Nanobody design against a Mycobacterium marinum AMP-binding enzyme

The surface that the nanobody covered on this AMP-binding enzyme from Mycobacterium marinum was made mostly of strands and their adjoining loops, with hydrophobic side chains lying among charged ones. All structures and outcomes described here were computed by a structural model, and none was verified by measurement.

Target sequence: QYLGRADEQVKIRGYRIECGEVTAALTALDGVEQAIVIARDDTPGQPRLVAYYTTTSGTRLDTTDIRTSLSQVLPPYMVPAAFIEIDQLPL

Starting nanobody sequence: QVQLQESGGGLVQAGDSLRLSCTTSGSISLILAVGWFRQAPGEEREFGASIWSDGSTNYADSVKGRFTISRDNAKNTVYLQMNSLKAEDTAVYYCAAESVNLRNLRSYDYYWGQGTQVTVSS

Structure prediction before any mutation:
């Protein structure tokens, strides 16, 4: 099962972040059908937030526009480092 | 599928600078981060530096202040500028890409280049 937890909390650069709050903001955007936000530790680094999202049929979203929109409603430390569009969230 | 090609290695003298390049191709839209690792003879592969898609960077303490990672998106190329090189920096330098695993979003796929030799003589 790959659905994110609504109550997942992570610590990024000293900030405690509710992944569900980021997910909710992302799914509220026009054209976003589903989303999950995951904190990822790369092997050499500090954890980063990565957003995975699906779009409604026939919609194309520019990741720059998504980032701009989220920046209007989230503090900077909650804005994901990467946005990856996928065909469907894994079960 | 992500392919990585390193270049820029060679033989230099202590105190010299050298810039390594890593060109990425293939499924580059799935790349989250690109980094440089190194492996000296008889040692485990060691993290050096990484750069994420948002431009943020990380450095190992052993290279902070001497090495700088940067990216040219138009060329799909990540650079490692290595200044004030020491004999201890002699190693094979590997470029690596952290990529989305579409079967398990909590897992990482890593792709590695073949490495480029850097030799620093005194």
């Amino acid at each position: 099962q790959y659905l994110g937890r609504a109550d997942e909390q992570v610590k990024i650069r000293g900030y405690r972040i509710e992944c569900g709050e980021v997910t909710a903001a992302l799914t509220a955007l026009d054209g976003v059908e589903q989303a999950i936000v995951i904190a990822r530790d790369d092997t050499p680094g500090q954890p980063r937030l990565v957003a995975y999202y699906t779009t409604t049929s026939g919609t194309r979203l520019d990741t720059t526009d998504i980032r701009t929109s989220l920046s209007q409603v989230l503090p900077p430390y909650m804005v994901p480092a990467a946005f990856i569009e996928i065909d469907q969230l894994p079960l | 599928q992500v392919q990585l090609q390193e270049s820029g290695g060679g033989l230099v003298q202590a105190g010299d600078s050298l810039r390594l390049s890593c060109t990425t191709s293939g499924s580059i839209s799935l790349i989250l981060a690109v980094g440089w690792f190194r492996q000296a003879p008889g040692e485990e592969r060691e993290f050096g530096a990484s750069i994420w898609s948002d431009g943020s960077t990380n450095y190992a303490d052993s290279v902070k202040g001497r090495f700088t990672i940067s990216r040219d998106n138009a060329k799909n190329t990540v650079y490692l500028q290595m200044n004030s090189l020491k004999a201890e920096d002699t190693a094979v330098y590997y470029c690596a890409a952290e990529s989305v695993n579409l079967r398990n979003l909590r897992s990482y796929d890593y792709y590695w280049g073949q490495g480029t030799q850097v030799t620093v003589s005194s």

Residues were numbered sequentially along each chain, with no antibody scheme applied. Every change was made in the binder, starting from the best design so far, called the current lead.

In the first round, Asn58→Asp in CDR2 made the binder stickier toward the target in the model. The asparagine had only grazed the target's Pro44, Gln46 and Arg48. The aspartate packed on Gly45, hydrogen bonded to the Gln46 backbone and formed a salt bridge with Arg48. Placing a negative charge beside that arginine probably explained the gain, and the variant became the current lead.

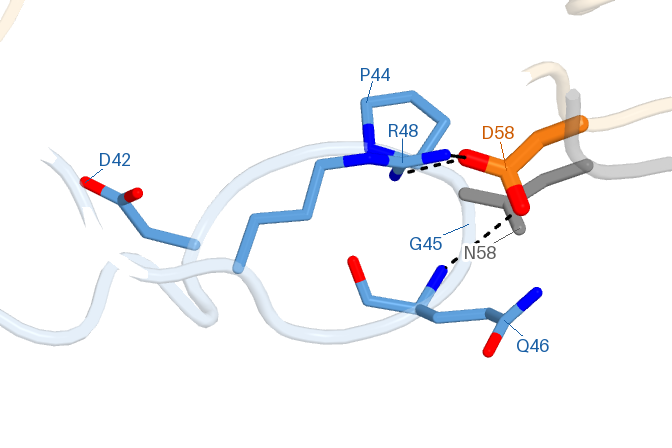
Asn58→Asp near target Gly45, Gln46 and Arg48, with the old side chain in gray, the new one in orange and target residues in blue. In every panel, a dashed line is a polar contact in that particular model; a bond that most other predictions lack is treated as absent in the text.

Asp54→Ile and Asp58→Gln, made together in CDR2, were predicted to diminish binding sharply. In the lead, Asp54 had rested on target Ala81 with a hydrogen bond between their backbones, while Asp58 had paired with target Arg48. The variant gave up both negative charges and could not be placed reliably on the target, so neither change could be blamed alone.

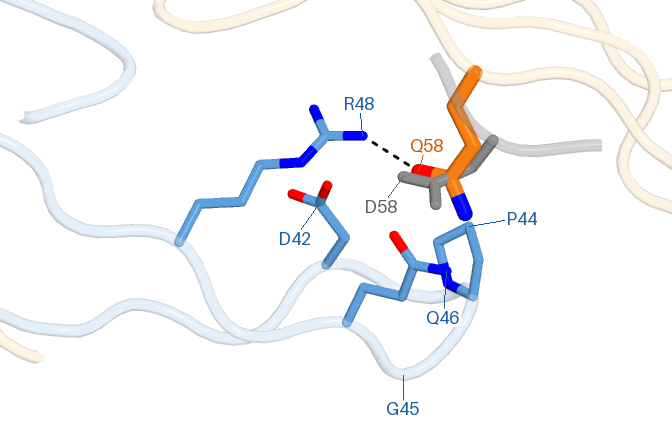
Asp58→Gln near target Gly45, Gln46 and Arg48.

Once Leu105→Phe and Tyr108→Gly were introduced in CDR3, the modelled binder was neither tighter nor weaker. The leucine had packed on the target's Tyr52 and Pro90, and the phenylalanine also reached Ile36, Ile38 and Ile86. The glycine lost the tyrosine's packing on target Arg40, Asp42 and Thr43, though its backbone bonded to Asp42. A gain at one site may have offset a loss at the other. The lead was unchanged.

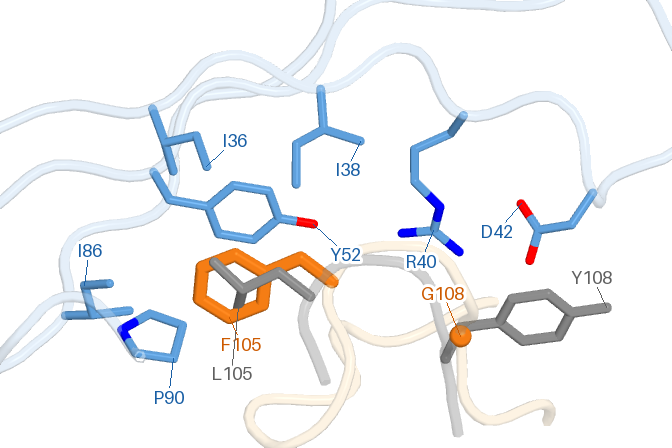
Leu105→Phe and Tyr108→Gly near target Ile38, Arg40, Asp42, Tyr52 and Pro90.

The Ser53→Asp variant's predicted binding roughly matched that of the current lead. Both side chains at this CDR2 position packed on target Ala82, and the added charge found no partner. The serine stayed.

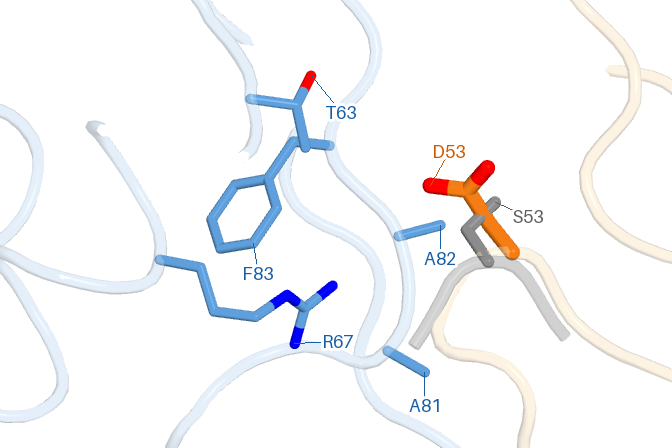
Ser53→Asp near target Arg67, Ala81 and Ala82.

In the next round, Asp54→Tyr left the binder far less sticky in the model. The aspartate had lain against target Ala81, backbone to backbone, whereas the tyrosine variant found no dependable pose. A large ring may have been hard to fit where the two chains ran so close.

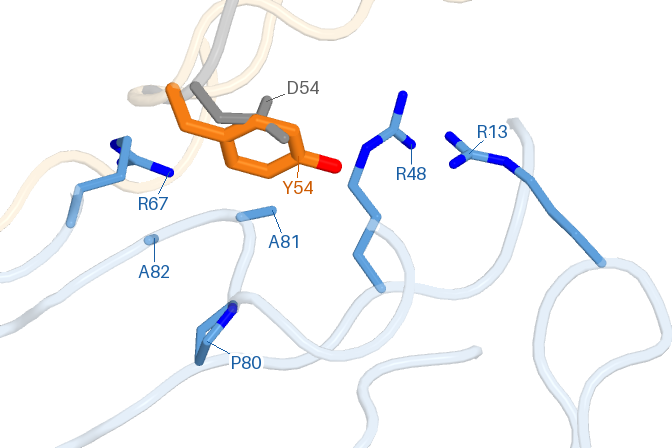
Asp54→Tyr, laid onto the earlier pose, near target Arg67, Pro80 and Ala81.

According to the model, Asp54→Ser likely diminished binding. The serine kept the backbone bond to target Ala81 and added packing on Arg67. Elsewhere, however, the binder's Ser56 lost its hydrogen bond to target Arg48, and Asp58 lost its bond to target Gln46. Small size alone was apparently not enough, and the aspartate may have helped to position the rest of CDR2.

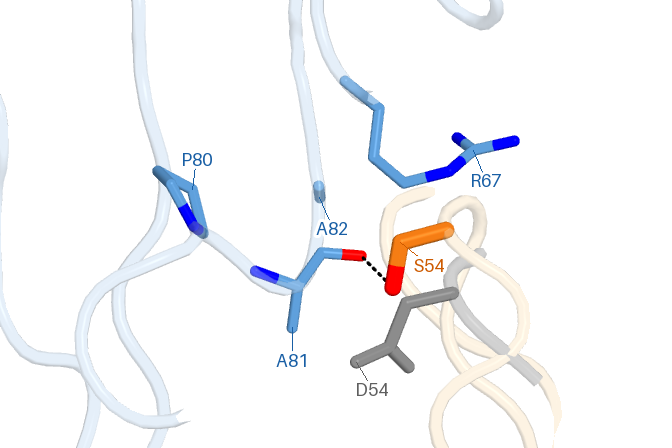
Asp54→Ser near target Arg67, Ala81 and Ala82.

With Leu32→Thr in CDR1 and Arg106→Tyr in CDR3, the design became a tighter binder by prediction. The threonine kept the leucine's contact with target Ile84 but not with Val50. The tyrosine gave up the arginine's salt bridge to target Glu8 and spread across Tyr2, Arg5, Ile36 and Ile38, a partly hydrophobic patch that plausibly suited a ring. The binder also shifted, bringing its Asp54 to target Thr63. The two changes could not be credited separately, and both entered the current lead.

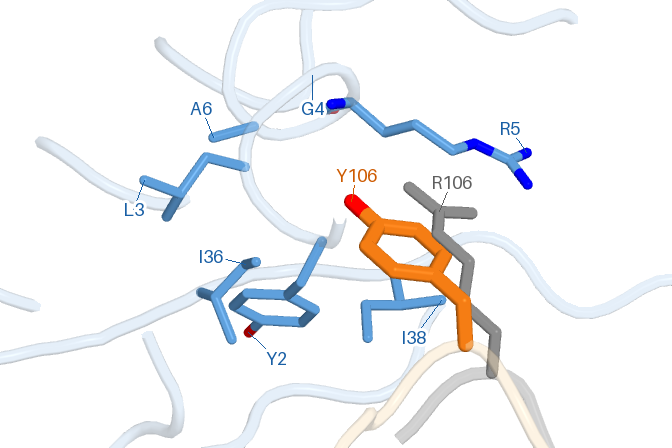
Arg106→Tyr near target Tyr2, Arg5, Ile36 and Ile38.

The variant carrying Tyr108→Glu and Tyr110→Trp in CDR3 fell far short of the current lead in computed binding. The glutamate replaced packing on target Arg40 with a salt bridge, and the tryptophan packed on target Asp42, which Tyr110 had only brushed. The binder's Asp54 lost hold of target Thr63. The new contacts evidently did not make up for what was lost, though the cost could not be divided between the changes.

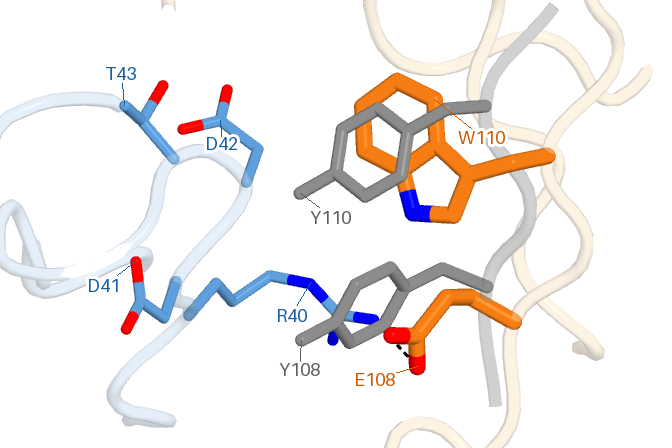
Tyr108→Glu and Tyr110→Trp near target Arg40, Asp42 and Thr43.

Ser53→Thr in CDR2 together with Leu102→Trp in CDR3 rendered the modelled binder much less sticky. Both original residues had been at the fringe of the interface. The threonine made no stable contact, while the tryptophan packed on the target's Tyr52 and Ile86. The binder's Asp54 left target Thr63 and Phe83 for a salt bridge with Arg67. These contacts did not clearly account for so large a drop.

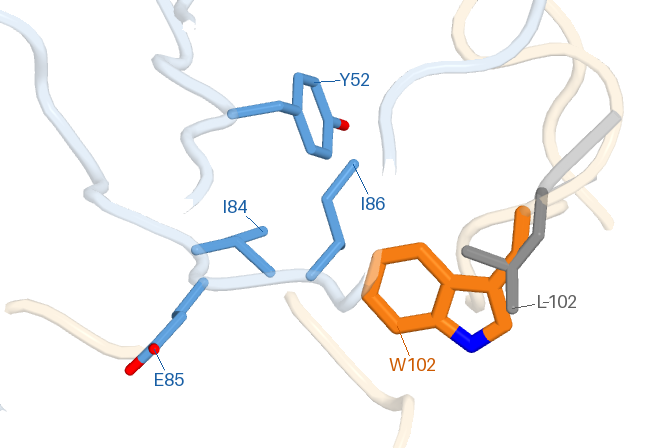
Leu102→Trp near target Tyr52, Ile84 and Ile86.

The model suggested that Trp52→Gly in CDR2 greatly diminished binding. The tryptophan had covered the target's Arg48, Val50 and Ala82, and without it no convincing pose emerged. Its broad ring could lie against both an arginine and small hydrophobic residues, so it probably served as an anchor that glycine could not replace.

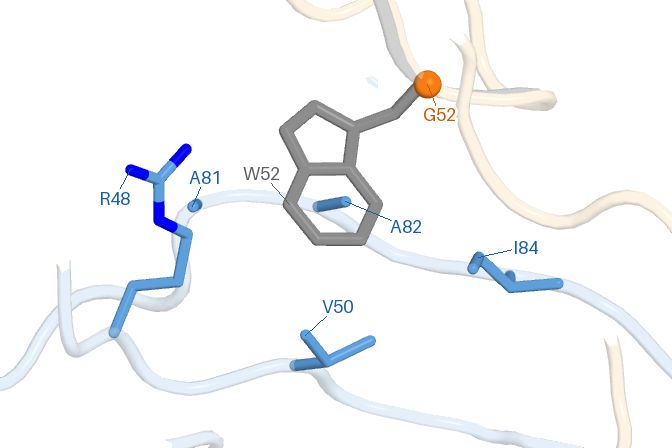
Trp52→Gly, laid onto the earlier pose, near target Arg48, Val50 and Ala82.

Once Tyr108→Leu was introduced, the binder was predicted to be much weaker. Like the tyrosine, the leucine packed on target Arg40, and it also touched Asp42. The pose shifted, however, pulling the binder's Asp54 off target Thr63 and its Trp52 off target Ala82. A purely aliphatic side chain may have suited these charged neighbors less well than an aromatic ring.

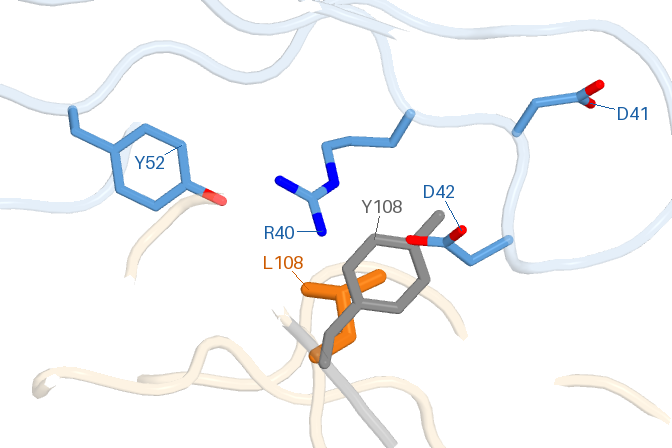
Tyr108→Leu near target Arg40, Asp41 and Asp42.

The Ser56→Glu variant in CDR2 bound far less well than the current lead in the model. The serine had hydrogen bonded to target Arg67 and the Ala81 backbone while packing on Ala82. With glutamate, the binder could not be positioned with confidence. Although the nearby arginine offered a complementary charge, the longer side chain may not have fitted.

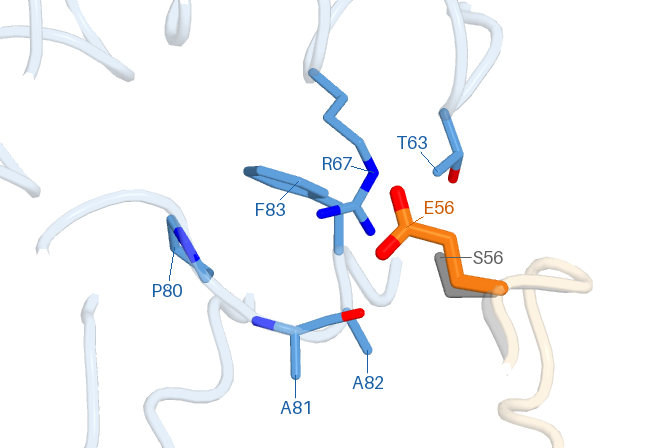
Ser56→Glu, laid onto the earlier pose, near target Arg67, Ala81 and Ala82.

Glu98→Tyr in CDR3 left the binder about as sticky as before in the prediction. The glutamate had formed a salt bridge with target Arg40 but also sat near the like charge of Asp42. The tyrosine shed both interactions and packed on target Thr43 in a shifted pose. Lost attraction may have been balanced by new packing and relief from repulsion. The glutamate was retained.

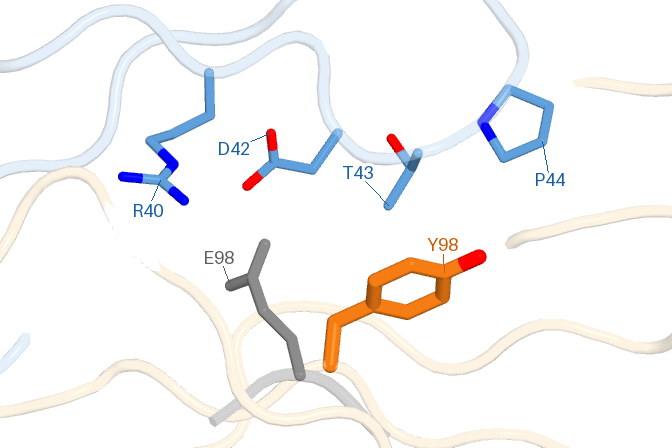
Glu98→Tyr near target Arg40, Asp42 and Thr43.

From what the model showed, Asp54→Leu with Leu102→Tyr likely weakened binding a great deal. The leucine lost the aspartate's hydrogen bonds to target Thr63 and Phe83 and settled against Arg67, Ala81, Ala82 and Phe83. The tyrosine packed on target Ile86, which Leu102 had scarcely reached. As the pose moved, the binder's Ser56 lost its bond to target Arg67. The result agreed with earlier replacements of Asp54, although the tyrosine may have contributed.

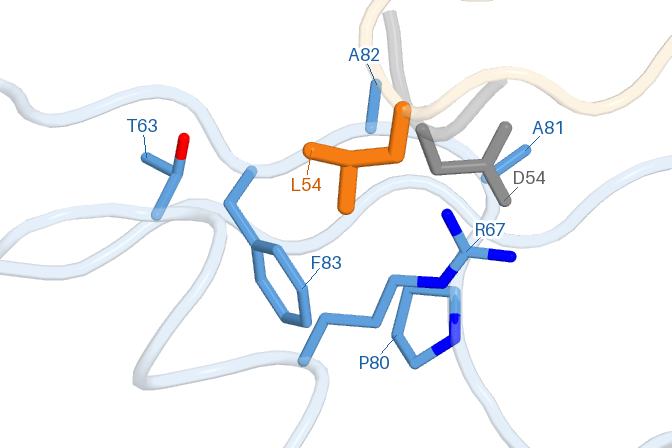
Asp54→Leu, with the old binder laid onto the new pose, near target Thr63, Arg67 and Phe83.

With Glu98→Asp, the design became a much weaker binder in the model. The shorter side chain kept both the salt bridge to target Arg40 and the unfavorable proximity to Asp42, while the binder's Asp54 traded its bond to target Thr63 for a salt bridge with Arg67. The contacts left the size of the loss unexplained, especially since tyrosine had been tolerated here.

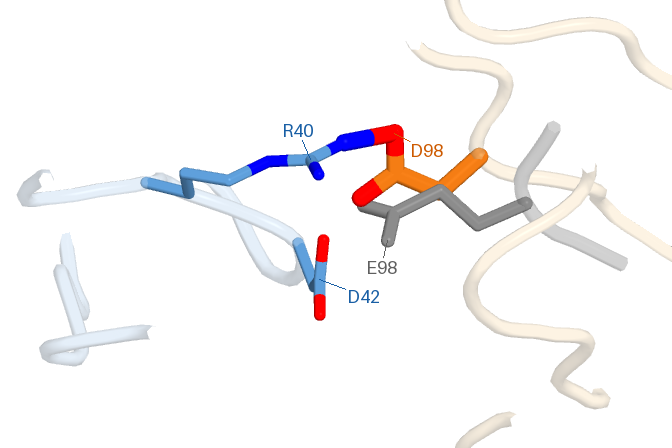
Glu98→Asp near target Arg40 and Asp42.

The Tyr108→Ser variant's predicted binding trailed the current lead by a wide margin. The serine hydrogen bonded to target Arg40 where the tyrosine had packed against it. Taken with the leucine result, this suggested that the ring mattered in this lead. Glycine had been tolerated here, but only in an earlier lead and alongside Leu105→Phe.

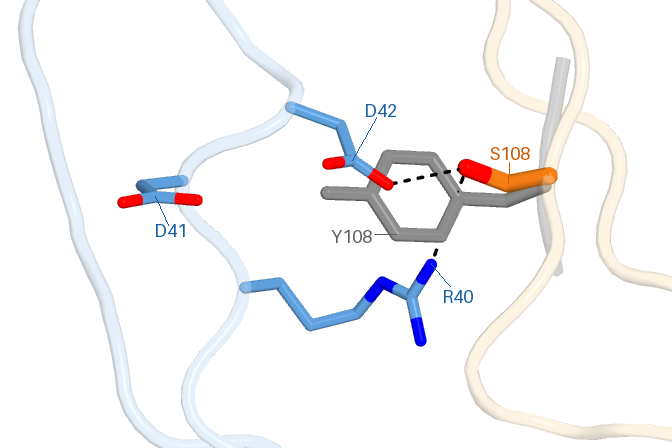
Tyr108→Ser near target Arg40, Asp41 and Asp42.

Ser53→Lys made the modelled binder less sticky. The serine had only skimmed target Ile84, whereas the lysine packed on both Ala82 and Ile84. The pose moved, and the binder's Asp54 exchanged target Thr63 for a backbone bond with Ala81. A long, positive side chain may have been a poor match for this hydrophobic spot, where the shorter aspartate had been tolerated.

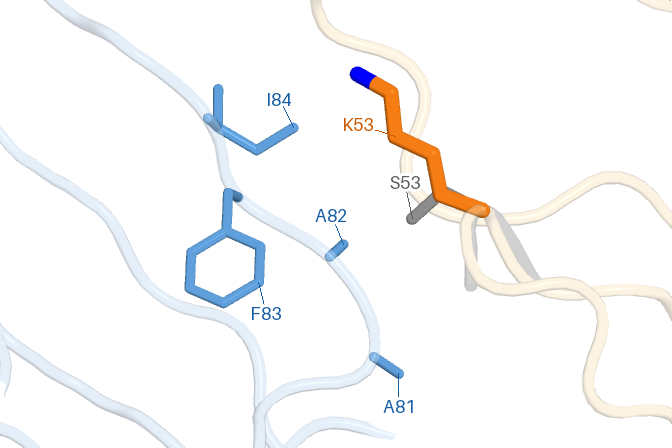
Ser53→Lys, with the old binder laid onto the new pose, near target Ala82 and Ile84.

By the model's account, Val100→Pro in CDR3 likely enhanced binding. The valine had hardly reached target Tyr52, and the proline packed on it. The binder shifted so that its Thr32 met target Ala82, its framework Phe47 met Pro44 and its Trp52 met Ala81. Its Asp54 left target Thr63, showing that this contact was dispensable. Proline sits well against aromatic rings and may also have stiffened the loop. The variant became the current lead.

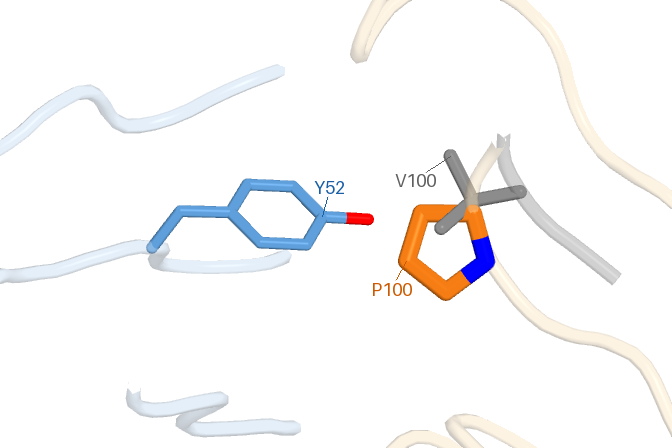
Val100→Pro near target Tyr52.

Once Leu30→Val was introduced in CDR1, the predicted binding became weaker. The leucine had lightly touched the target's Ile84, Glu85 and Ile86. The valine packed on Ile84, but the binder's Trp52 lost its contact with target Ala81. That indirect loss may have mattered, though the local contacts offered no clear explanation. The leucine stayed.

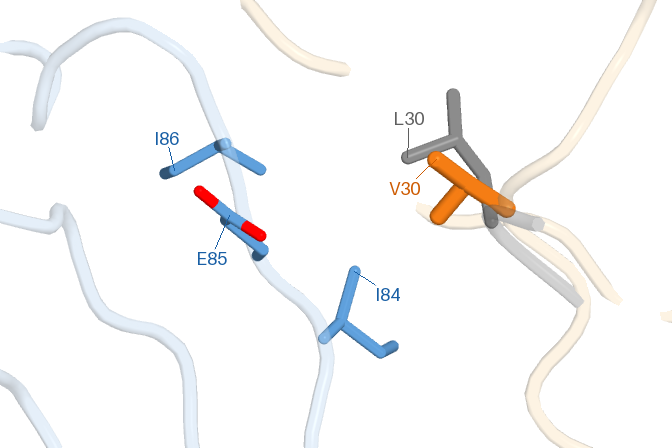
Leu30→Val near target Ile84, Glu85 and Ile86.

The best design overall carried Leu32→Thr, Asn58→Asp, Val100→Pro and Arg106→Tyr. It was predicted to bind far better than the starting nanobody, with moderate confidence in the modelled interface.

Final nanobody sequence: QVQLQESGGGLVQAGDSLRLSCTTSGSISLITAVGWFRQAPGEEREFGASIWSDGSTDYADSVKGRFTISRDNAKNTVYLQMNSLKAEDTAVYYCAAESPNLRNLYSYDYYWGQGTQVTVSS

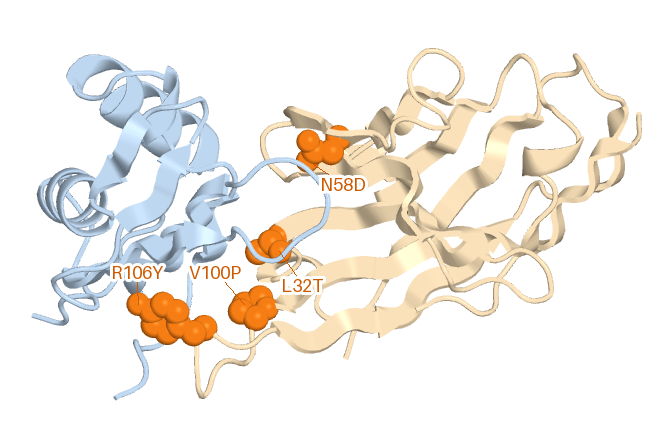
The final complex, with the target in pale blue, the binder in pale orange and the side chains that differ from the start as orange spheres.

For this target, the predictions favored a CDR2 built around a large ring and short polar side chains. The binder's Trp52 covered target Arg40, Arg48 and Ala81 in the best design, Asp58 supplied a negative charge for target Arg48, and Asp54 and Ser56 lay close against the surface. In CDR3, they favored Pro100 against target Tyr52, a hydrophobic residue at 105 beside target Ile86 and Pro90, and the Tyr108 ring on target Arg40. Tyr106, which lay on target Arg5 and Ile38 and hydrogen bonded to Glu8, was favored as a pair with Thr32 on target Ala82 and Ile84.

The predictions argued against stripping the ring from binder position 52, or from 108 on its own, and against replacing Asp54, putting glutamate at 56 or lysine at 53, or shortening Glu98 or Leu30. Added contacts and salt bridges often came with weaker computed binding, so each was best judged by what happened across the rest of the interface.